# Changing a minibinder against a DUF2250 domain-containing protein

The target is a DUF2250 domain-containing protein from Bacillota.

Target sequence: MTGMEGRSLFKGKYLSDEIIWERALQLIRERDEIYLQMARPGTAQDPQRMKELSIKLHELNPLCLLIEELKSQFKNYLLVQELLTLGDSPGEEELQWQEEYQSRCQQLALQVYRALLDKGCLEEEVENPLDLEILKFIEYAGPEYAWRLSINVNITVEKARECLEKLLWKGLLERVPGNMLGNYHRQKDWTKHMNHTYYRITREGRLYLRQLRREQEEQMGWEEG

Starting binder: MRSEERVQALIEIMIERIKGLPRKARRRFVRRAMRALRSGDPEKIARTLEDLVPELYEYLRRQ

Predicted structure:
């Protein structure tokens, strides 16, 4: 039994392994971009810029190396699982080796998950009440864009964009092109609406809100009993 | 060729050929491939698989 057989690799509270992987791999891409910027001729001639990039790299690299190690070991774990299937009836040594790979991956995954939380690259909760209100509104109302959301929630457009991008960053919302929403804005001045970035709730966002509602119901039950 | 790519290519060959072995031989080669993966080092894994694949083909030839 491994993290692939109905058990989470990262054991996130509300976040799926898919979202946690995406955030981890995004850090790898950020590090790679820093290396590319450092390689530019103009940057090499600018000591202050090189110093700034070097500092960012030093901050990112330990976590990125840990993520790369996890990725490599998880790939090997998947190969071990495939080989075990081919062998049909694994012996005690093969099962012990499988457990060693599983344990190694789980230990690395815990380290990566904790490091992502500690550096603020993941948040398991929507701590800002406004962000949570916006997420609930989009679950109820369907896809929205910043301006219309600002009217419905009575906030500035700038604040609405900030909240939407934060929820997007957490994987609780996703972007949808306006033209994929069909005839949603078939008004006389529909061109204003076609240029907006729409956000809709993800499966992870729906699961998050469902679990929150369940926890609230349990808390009310305890308080009443 | 990168070590991770060599490992993938070699393991794909092994998986396909191991499927055709009698049960006892299949388990033996599965076990050897799993042992090769224990190091976790792609270059070491690739080198070991580069030795193991010819042994698999020699066994198949003698079937």
């Amino acid at each position: 039994m491994t993290g692939m057989e109905g058990r989470s690799l990262f054991k996130g509270k509300y976040l799926s392994d898919e979202i946690i992987w995406e955030r981890a791999l995004q850090l790898i891409r950020e590090r790679d971009e820093i290396y590319l910027q450092m390689a530019r001729p103009g940057t090499a001639q600018d000591p202050q810029r090189m110093k700034e990039l070097s500092i960012k790299l030093h901050e990112l690299n330990p976590l990125c190396l840990l993520i790369e190690e996890l990725k490599s070991q998880f790939k090997n774990y998947l190969l071990v699982q495939e080989l075990l299937t081919l062998g049909d009836s694994p012996g005690e040594e093969e099962l012990q080796w499988q457990e060693e790979y599983q344990s190694r991956c789980q230990q690395l995954a815990l380290q990566v998950y904790r490091a992502l939380l500690d550096k603020g690259c993941l948040e398991e909760e929507v701590e800002n009440p406004l962000d949570l209100e916006i997420l609930k509104f989009i679950e109820y109302a369907g896809p929205e864009y910043a301006w219309r959301l600002s009217i419905n929630v009575n906030i500035t457009v700038e604040k609405a964009r900030e909240c939407l991008e934060k929820l997007l960053w957490k994987g609780l919302l996703e972007r949808v092109p306006g033209n994929m929403l069909g005839n949603y804005h078939r008004q006389k001045d529909w061109t204003k609406h076609m240029n907006h970035t729409y956000y809709r709730i993800t499966r992870e966002g729906r699961l998050y809100l469902r679990q929150l509602r369940r926890e609230q119901e349990e808390q009310m039950g305890w308080e009443e009993g | 060729m990168r070590s991770e790519e060599r490992v993938q290519a070699l393991i794909e060959i092994m998986i396909e050929r191991i499927k055709g072995l009698p049960r006892k031989a299949r388990r033996r080669f599965v076990r050897r491939a799993m042992r090769a993966l224990r190091s976790g080092d792609p270059e070491k894994i690739a080198r070991t698989l580069e030795d193991l694949v010819p042994e698999l083909y020699e066994y198949l030839r003698r079937q």

Every structure described here, and every gain, loss or lack of effect, is estimated by computer rather than measured.

## I18->V + L37->R

Binder I18, in helix 1, touches target L86, while L37, in helix 2, meets target Y101. What happens when one shrinks and the other gains a charge?

The pair is predicted to be damaging. V18 has no steady partner, R37 hydrogen-bonds to target N76, and the binder shifts, losing contacts at I11 and I15. One polar bond probably cannot replace that packing.

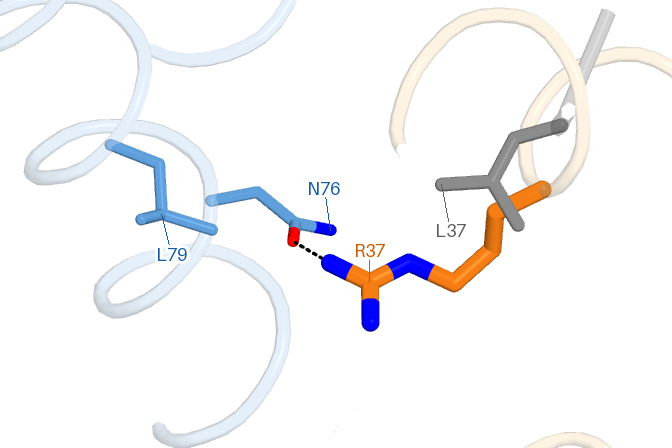
L37->R near target N76 and L79, with the parent overlaid on the new pose: old side chain gray, new orange, target residues blue. In every panel, a dashed line is a polar contact in that particular model; the text follows the consensus of the predictions, so the two can differ.

## R27->L + L37->F

In helix 2, binder R27 touches target G87 and hydrogen-bonds to the S89 backbone, while L37 rests on target Y101. Would leucine and phenylalanine suit these sites?

This candidate is predicted to be damaging. L27 touches target G87 and D88 without the hydrogen bond, and F37 reaches target V80 and Y101. The lost bond or the rigid ring could be responsible.

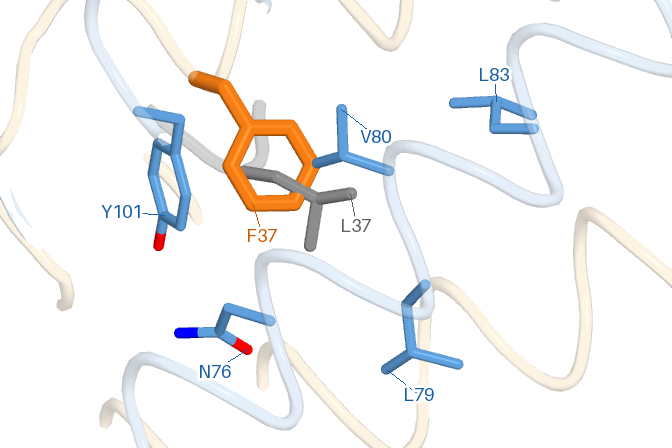
L37->F among target N76, L79, V80, L83 and Y101.

## R31->Q

Binder R31, in helix 2, forms salt bridges with target E93 and E94 and lies against W97. Can neutral glutamine stand in?

The prediction is a damaging change. Q31 still touches target W97 and hydrogen-bonds to E93, but both salt bridges disappear, suggesting that this acidic patch prefers a positive partner.

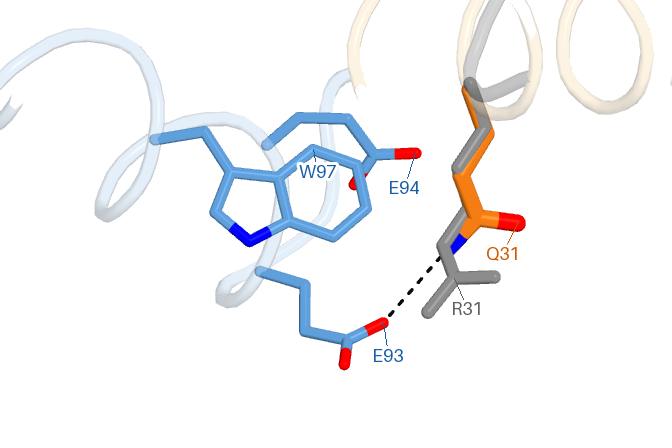
R31->Q beside target E93, E94 and W97.

## R35->V

Binder R35, in helix 2, leans on target W97. How does valine fare here?

It is predicted to be damaging. V35 also touches target W97, so contacts do not explain the result. Valine, branched close to the backbone, may suit the helix poorly.

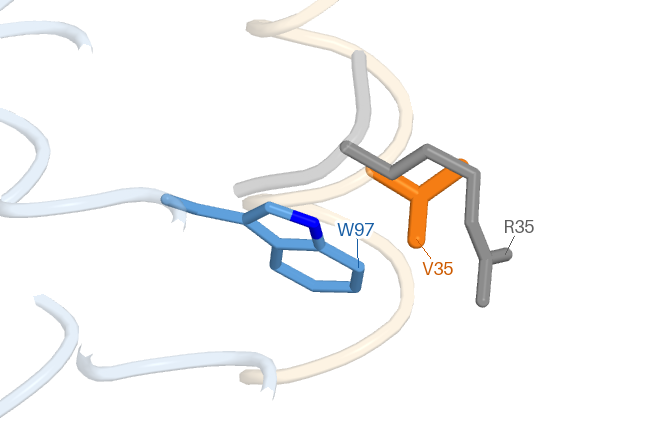
R35->V next to target W97.

## I15->Y + R38->F

Binder I15, in helix 1, contacts target E82 and L86. In helix 2, R38 touches target W97, pairs with E100 and makes a backbone hydrogen bond to Y101. What do two aromatic rings do?

Together they are predicted to be severely damaging. The binder shifts, placing Y15 on target L79 and F38 on target Q96, W97 and E100. Salt bridges to target E100 and D88 vanish, so lost charge pairing and added bulk may both matter.

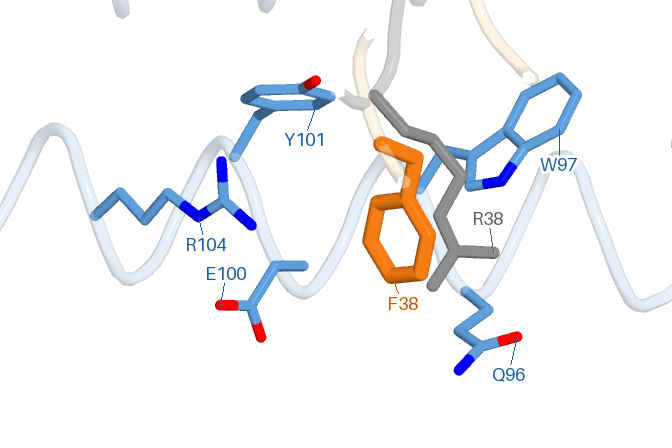
R38->F with target Q96, W97, E100, Y101 and R104.

## R27->Y + R38->L

Binder R27 holds the target loop at G87 and S89, and R38 pairs with target E100. Can both arginines go?

Replacing them is predicted to be highly damaging. The binder cannot be placed reliably, leaving its new contacts unknown. Leucine cannot form the salt bridge, which may contribute.

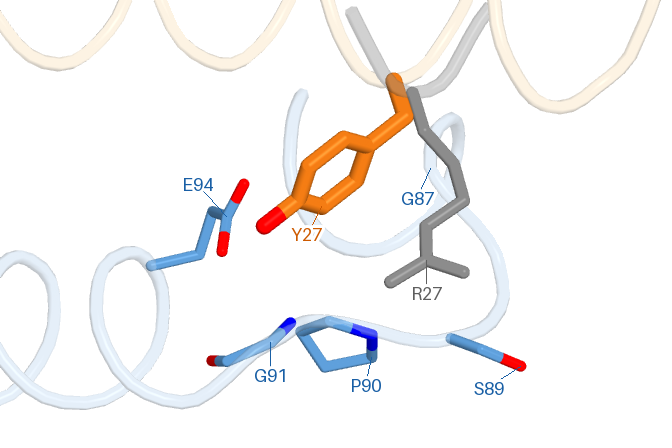
R27->Y, overlaid on the parent's pose, near target G87, S89, P90, G91 and E94.

## Q8->Y + I18->R

In helix 1, binder Q8 only grazes target K75 and L79, while I18 sits against target L86. Is there room for larger side chains?

The predicted effect is strongly damaging, and no dependable binding arrangement emerges. A charge beside target L86 or a ring at binder position 8 might disrupt the fit.

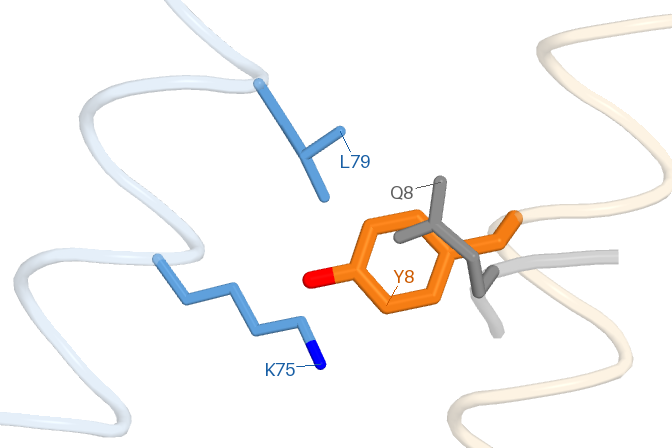
Q8->Y, overlaid on the parent's pose, beside target K75 and L79.

## R26->V + R27->Y

In helix 2, binder R26 and R27 hydrogen-bond to the target backbone at L86 and S89, respectively. What if valine and tyrosine replace them?

The pair is predicted to be tolerated, without a gain, so the starting binder remains the parent. In a shifted pose, V26 touches target L86, while Y27 covers target L83, L86 and G87 and hydrogen-bonds to E94. New contacts seem to offset those lost, so Y27 can be accommodated in some settings.

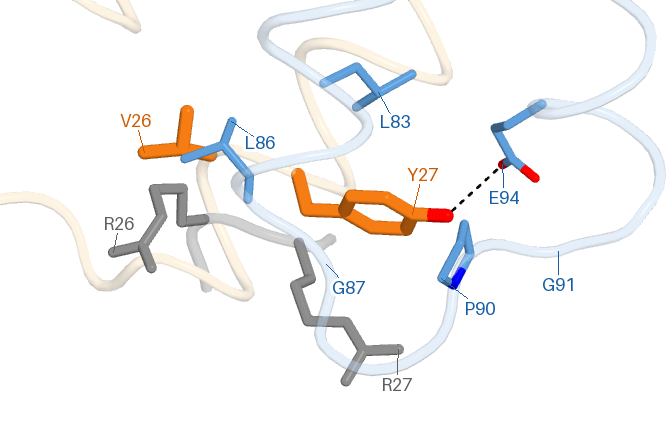
R26->V + R27->Y near target L83, L86, G87 and E94, with the parent overlaid on the new pose.

## M34->Q + I45->K

Binder M34, in helix 2, nestles among target L83, L84, E94 and W97; I45, in helix 3, has no steady target partner. Does making both polar matter?

The changes are predicted to be neutral and are not kept. Q34 retains only target W97, and K45 brushes target Y101. The contacts do not explain why losing this packing costs so little.

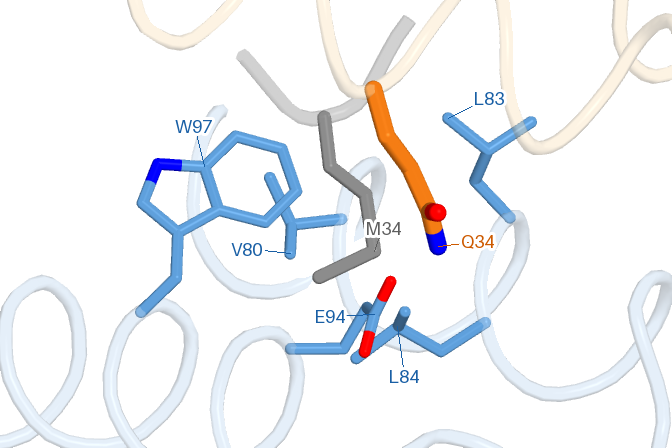
M34->Q among target V80, L83, L84, E94 and W97.

## R26->Y + I45->N

Binder R26 grips target L86 through packing and a hydrogen bond, whereas I45 makes no lasting target contact. How do tyrosine and asparagine compare?

This combination is predicted to be severely damaging, with no trustworthy placement of the binder. Tyrosine might crowd a site that accepts valine, or asparagine might unsettle helix 3.

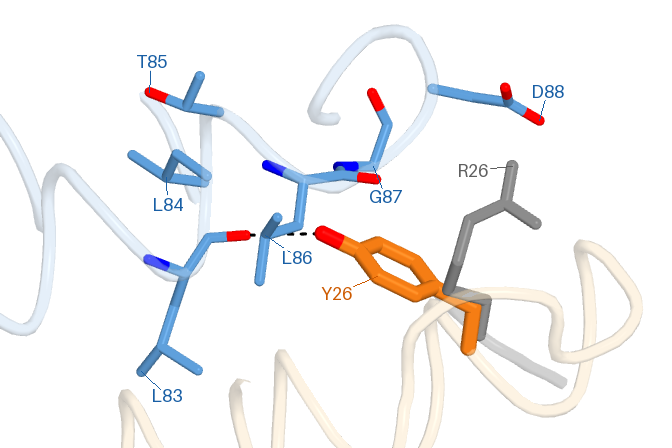
R26->Y alongside target L83 through D88.

## L37->M

Binder L37 rests against target Y101. What does an unbranched hydrophobic side chain do here?

Methionine is predicted to be advantageous, and this candidate becomes the parent. M37 settles against target V80, while binder M34 leaves target E94. Phenylalanine also reaches V80, so the benefit may lie in methionine's flexible fit more than in the contact alone.

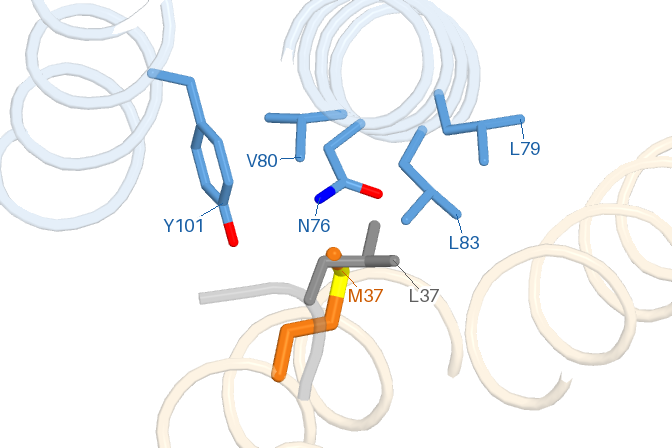
L37->M among target N76, L79, V80, L83 and Y101.

## Q8->R

In this parent, binder Q8 hydrogen-bonds to target S72 and N76 and lies along K75 and L79. Can arginine do the same job?

The change is predicted to be very damaging. R8 keeps only target L79, and binder E12 and K19 lose their salt bridges to target K75 and E82. Arginine probably fits the polar site poorly and may be repelled by target K75.

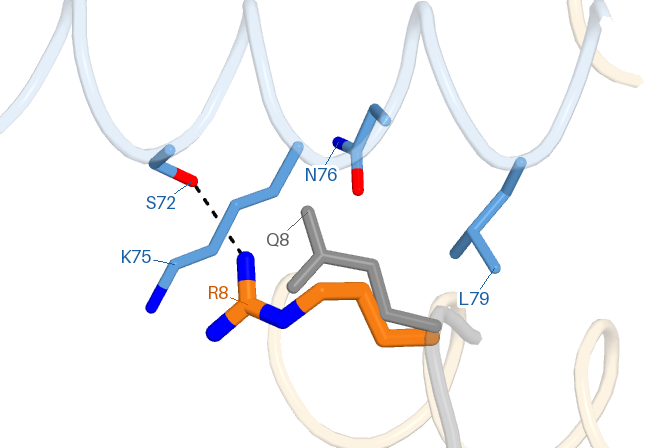
Q8->R with target S72, K75, N76 and L79.

## E12->W + M34->F

Binder E12, in helix 1, pairs with target K75, and M34 now contacts target V80, L83, L84 and W97. What follows when both become aromatic?

A damaging effect is predicted. W12 gives up the salt bridge and merely skims target L79. F34 keeps target L84 and W97 but trades V80 and L83 for E93 and E94, plausibly poorer neighbors for a nonpolar ring. Either change could account for the decline.

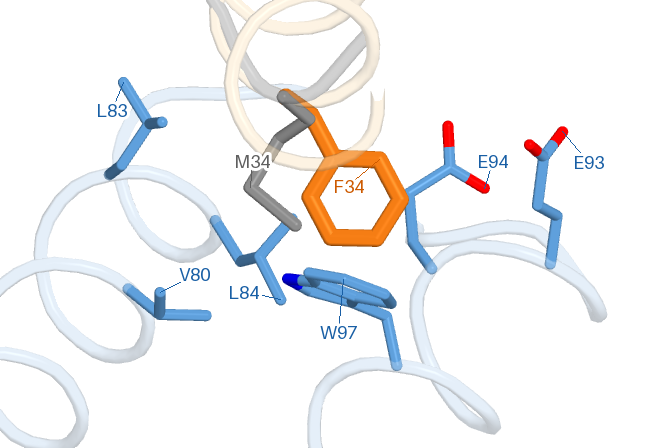
M34->F among target V80, L83, L84, E93, E94 and W97.

## V30->S + M34->L

In helix 2, binder V30 touches target L83, L86 and G87, one turn from M34 and its hydrophobic partners. How do serine and leucine perform?

They are predicted to be advantageous and join M37 in the new parent. S30 stays against target L83 and L86 and hydrogen-bonds to the G87 backbone, although binder R26 loses its bond to L86. L34 preserves all of methionine's partners. The new bond or leucine's shape may help, but neither is tested alone.

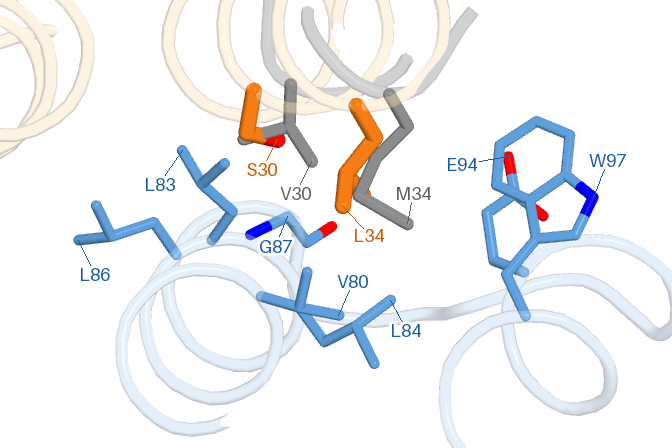
V30->S + M34->L with target V80, L83, L84, L86, G87 and W97.

## R35->A

Binder R35 now makes only glancing contact with target W97. Does trimming it to alanine matter?

Alanine is predicted to be tolerated, and the parent stays unchanged. A35 likewise grazes target W97. Alanine favors helices more than valine does, which may explain their different outcomes, though the parents also differ.

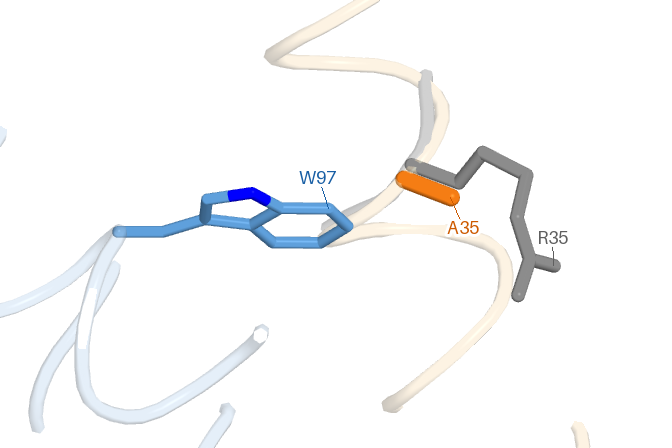
R35->A next to target W97.

## R31->A + R38->L

Binder R31 now bonds to the target S89 backbone and pairs with E94, while R38 touches target W97 and pairs with E100. Can nonpolar side chains substitute?

This exchange is predicted to be damaging. A31 scarcely reaches target E94 and W97, and L38 lies against target W97 and Y101. That packing apparently cannot make up for the lost salt bridges.

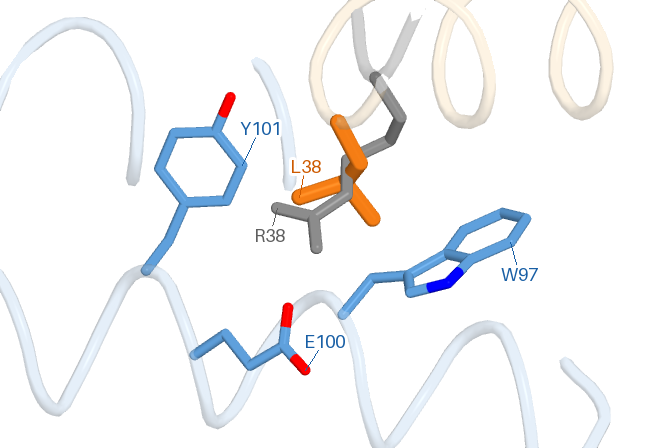
R38->L beside target W97, E100 and Y101.

## V30->S + M34->L + L37->M

The best design overall carries these three changes, which together are predicted to be advantageous over the start. Its interface is modelled with confidence.

Final binder: MRSEERVQALIEIMIERIKGLPRKARRRFSRRALRAMRSGDPEKIARTLEDLVPELYEYLRRQ

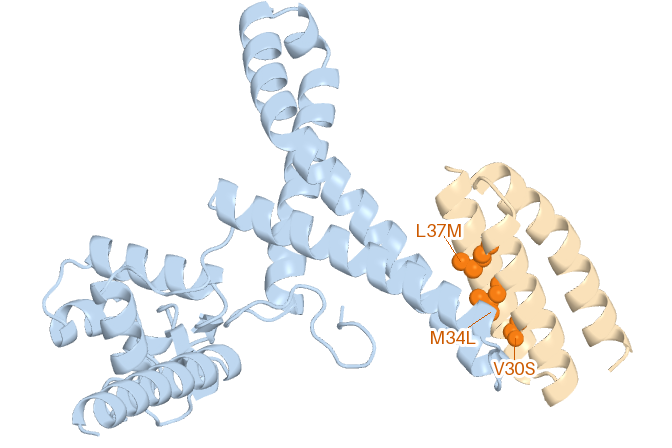
The whole final complex, with the target pale blue, the binder pale orange, and binder S30, L34 and M37 as orange spheres.

## What this target wants from a binder

The predictions favor a nonpolar center, with binder I11, I15, I18, A33, L34 and M37 covering target L79, V80, L83, L84, L86 and W97. Flexible methionine suits position 37, the only gain traced to a single change. Leucine at 34 does well alongside a small hydrogen-bonding serine at 30.

Around that center, they favor matched polar partners. Binder Q8 bonds to target S72 and N76, and arginines at 31 and 38 pair with target E94 and E100. Binder E12, K19 and R23 add salt bridges to target K75, E82 and D88, though their separate worth is untested.

The predictions argue against arginine at binder position 8, valine at 35 and removing the charge at 31. Replacing I18 or R38, or putting rings at 8, 12, 15, 26, 34 or 37, also looks unfavorable, but that evidence comes only from paired changes.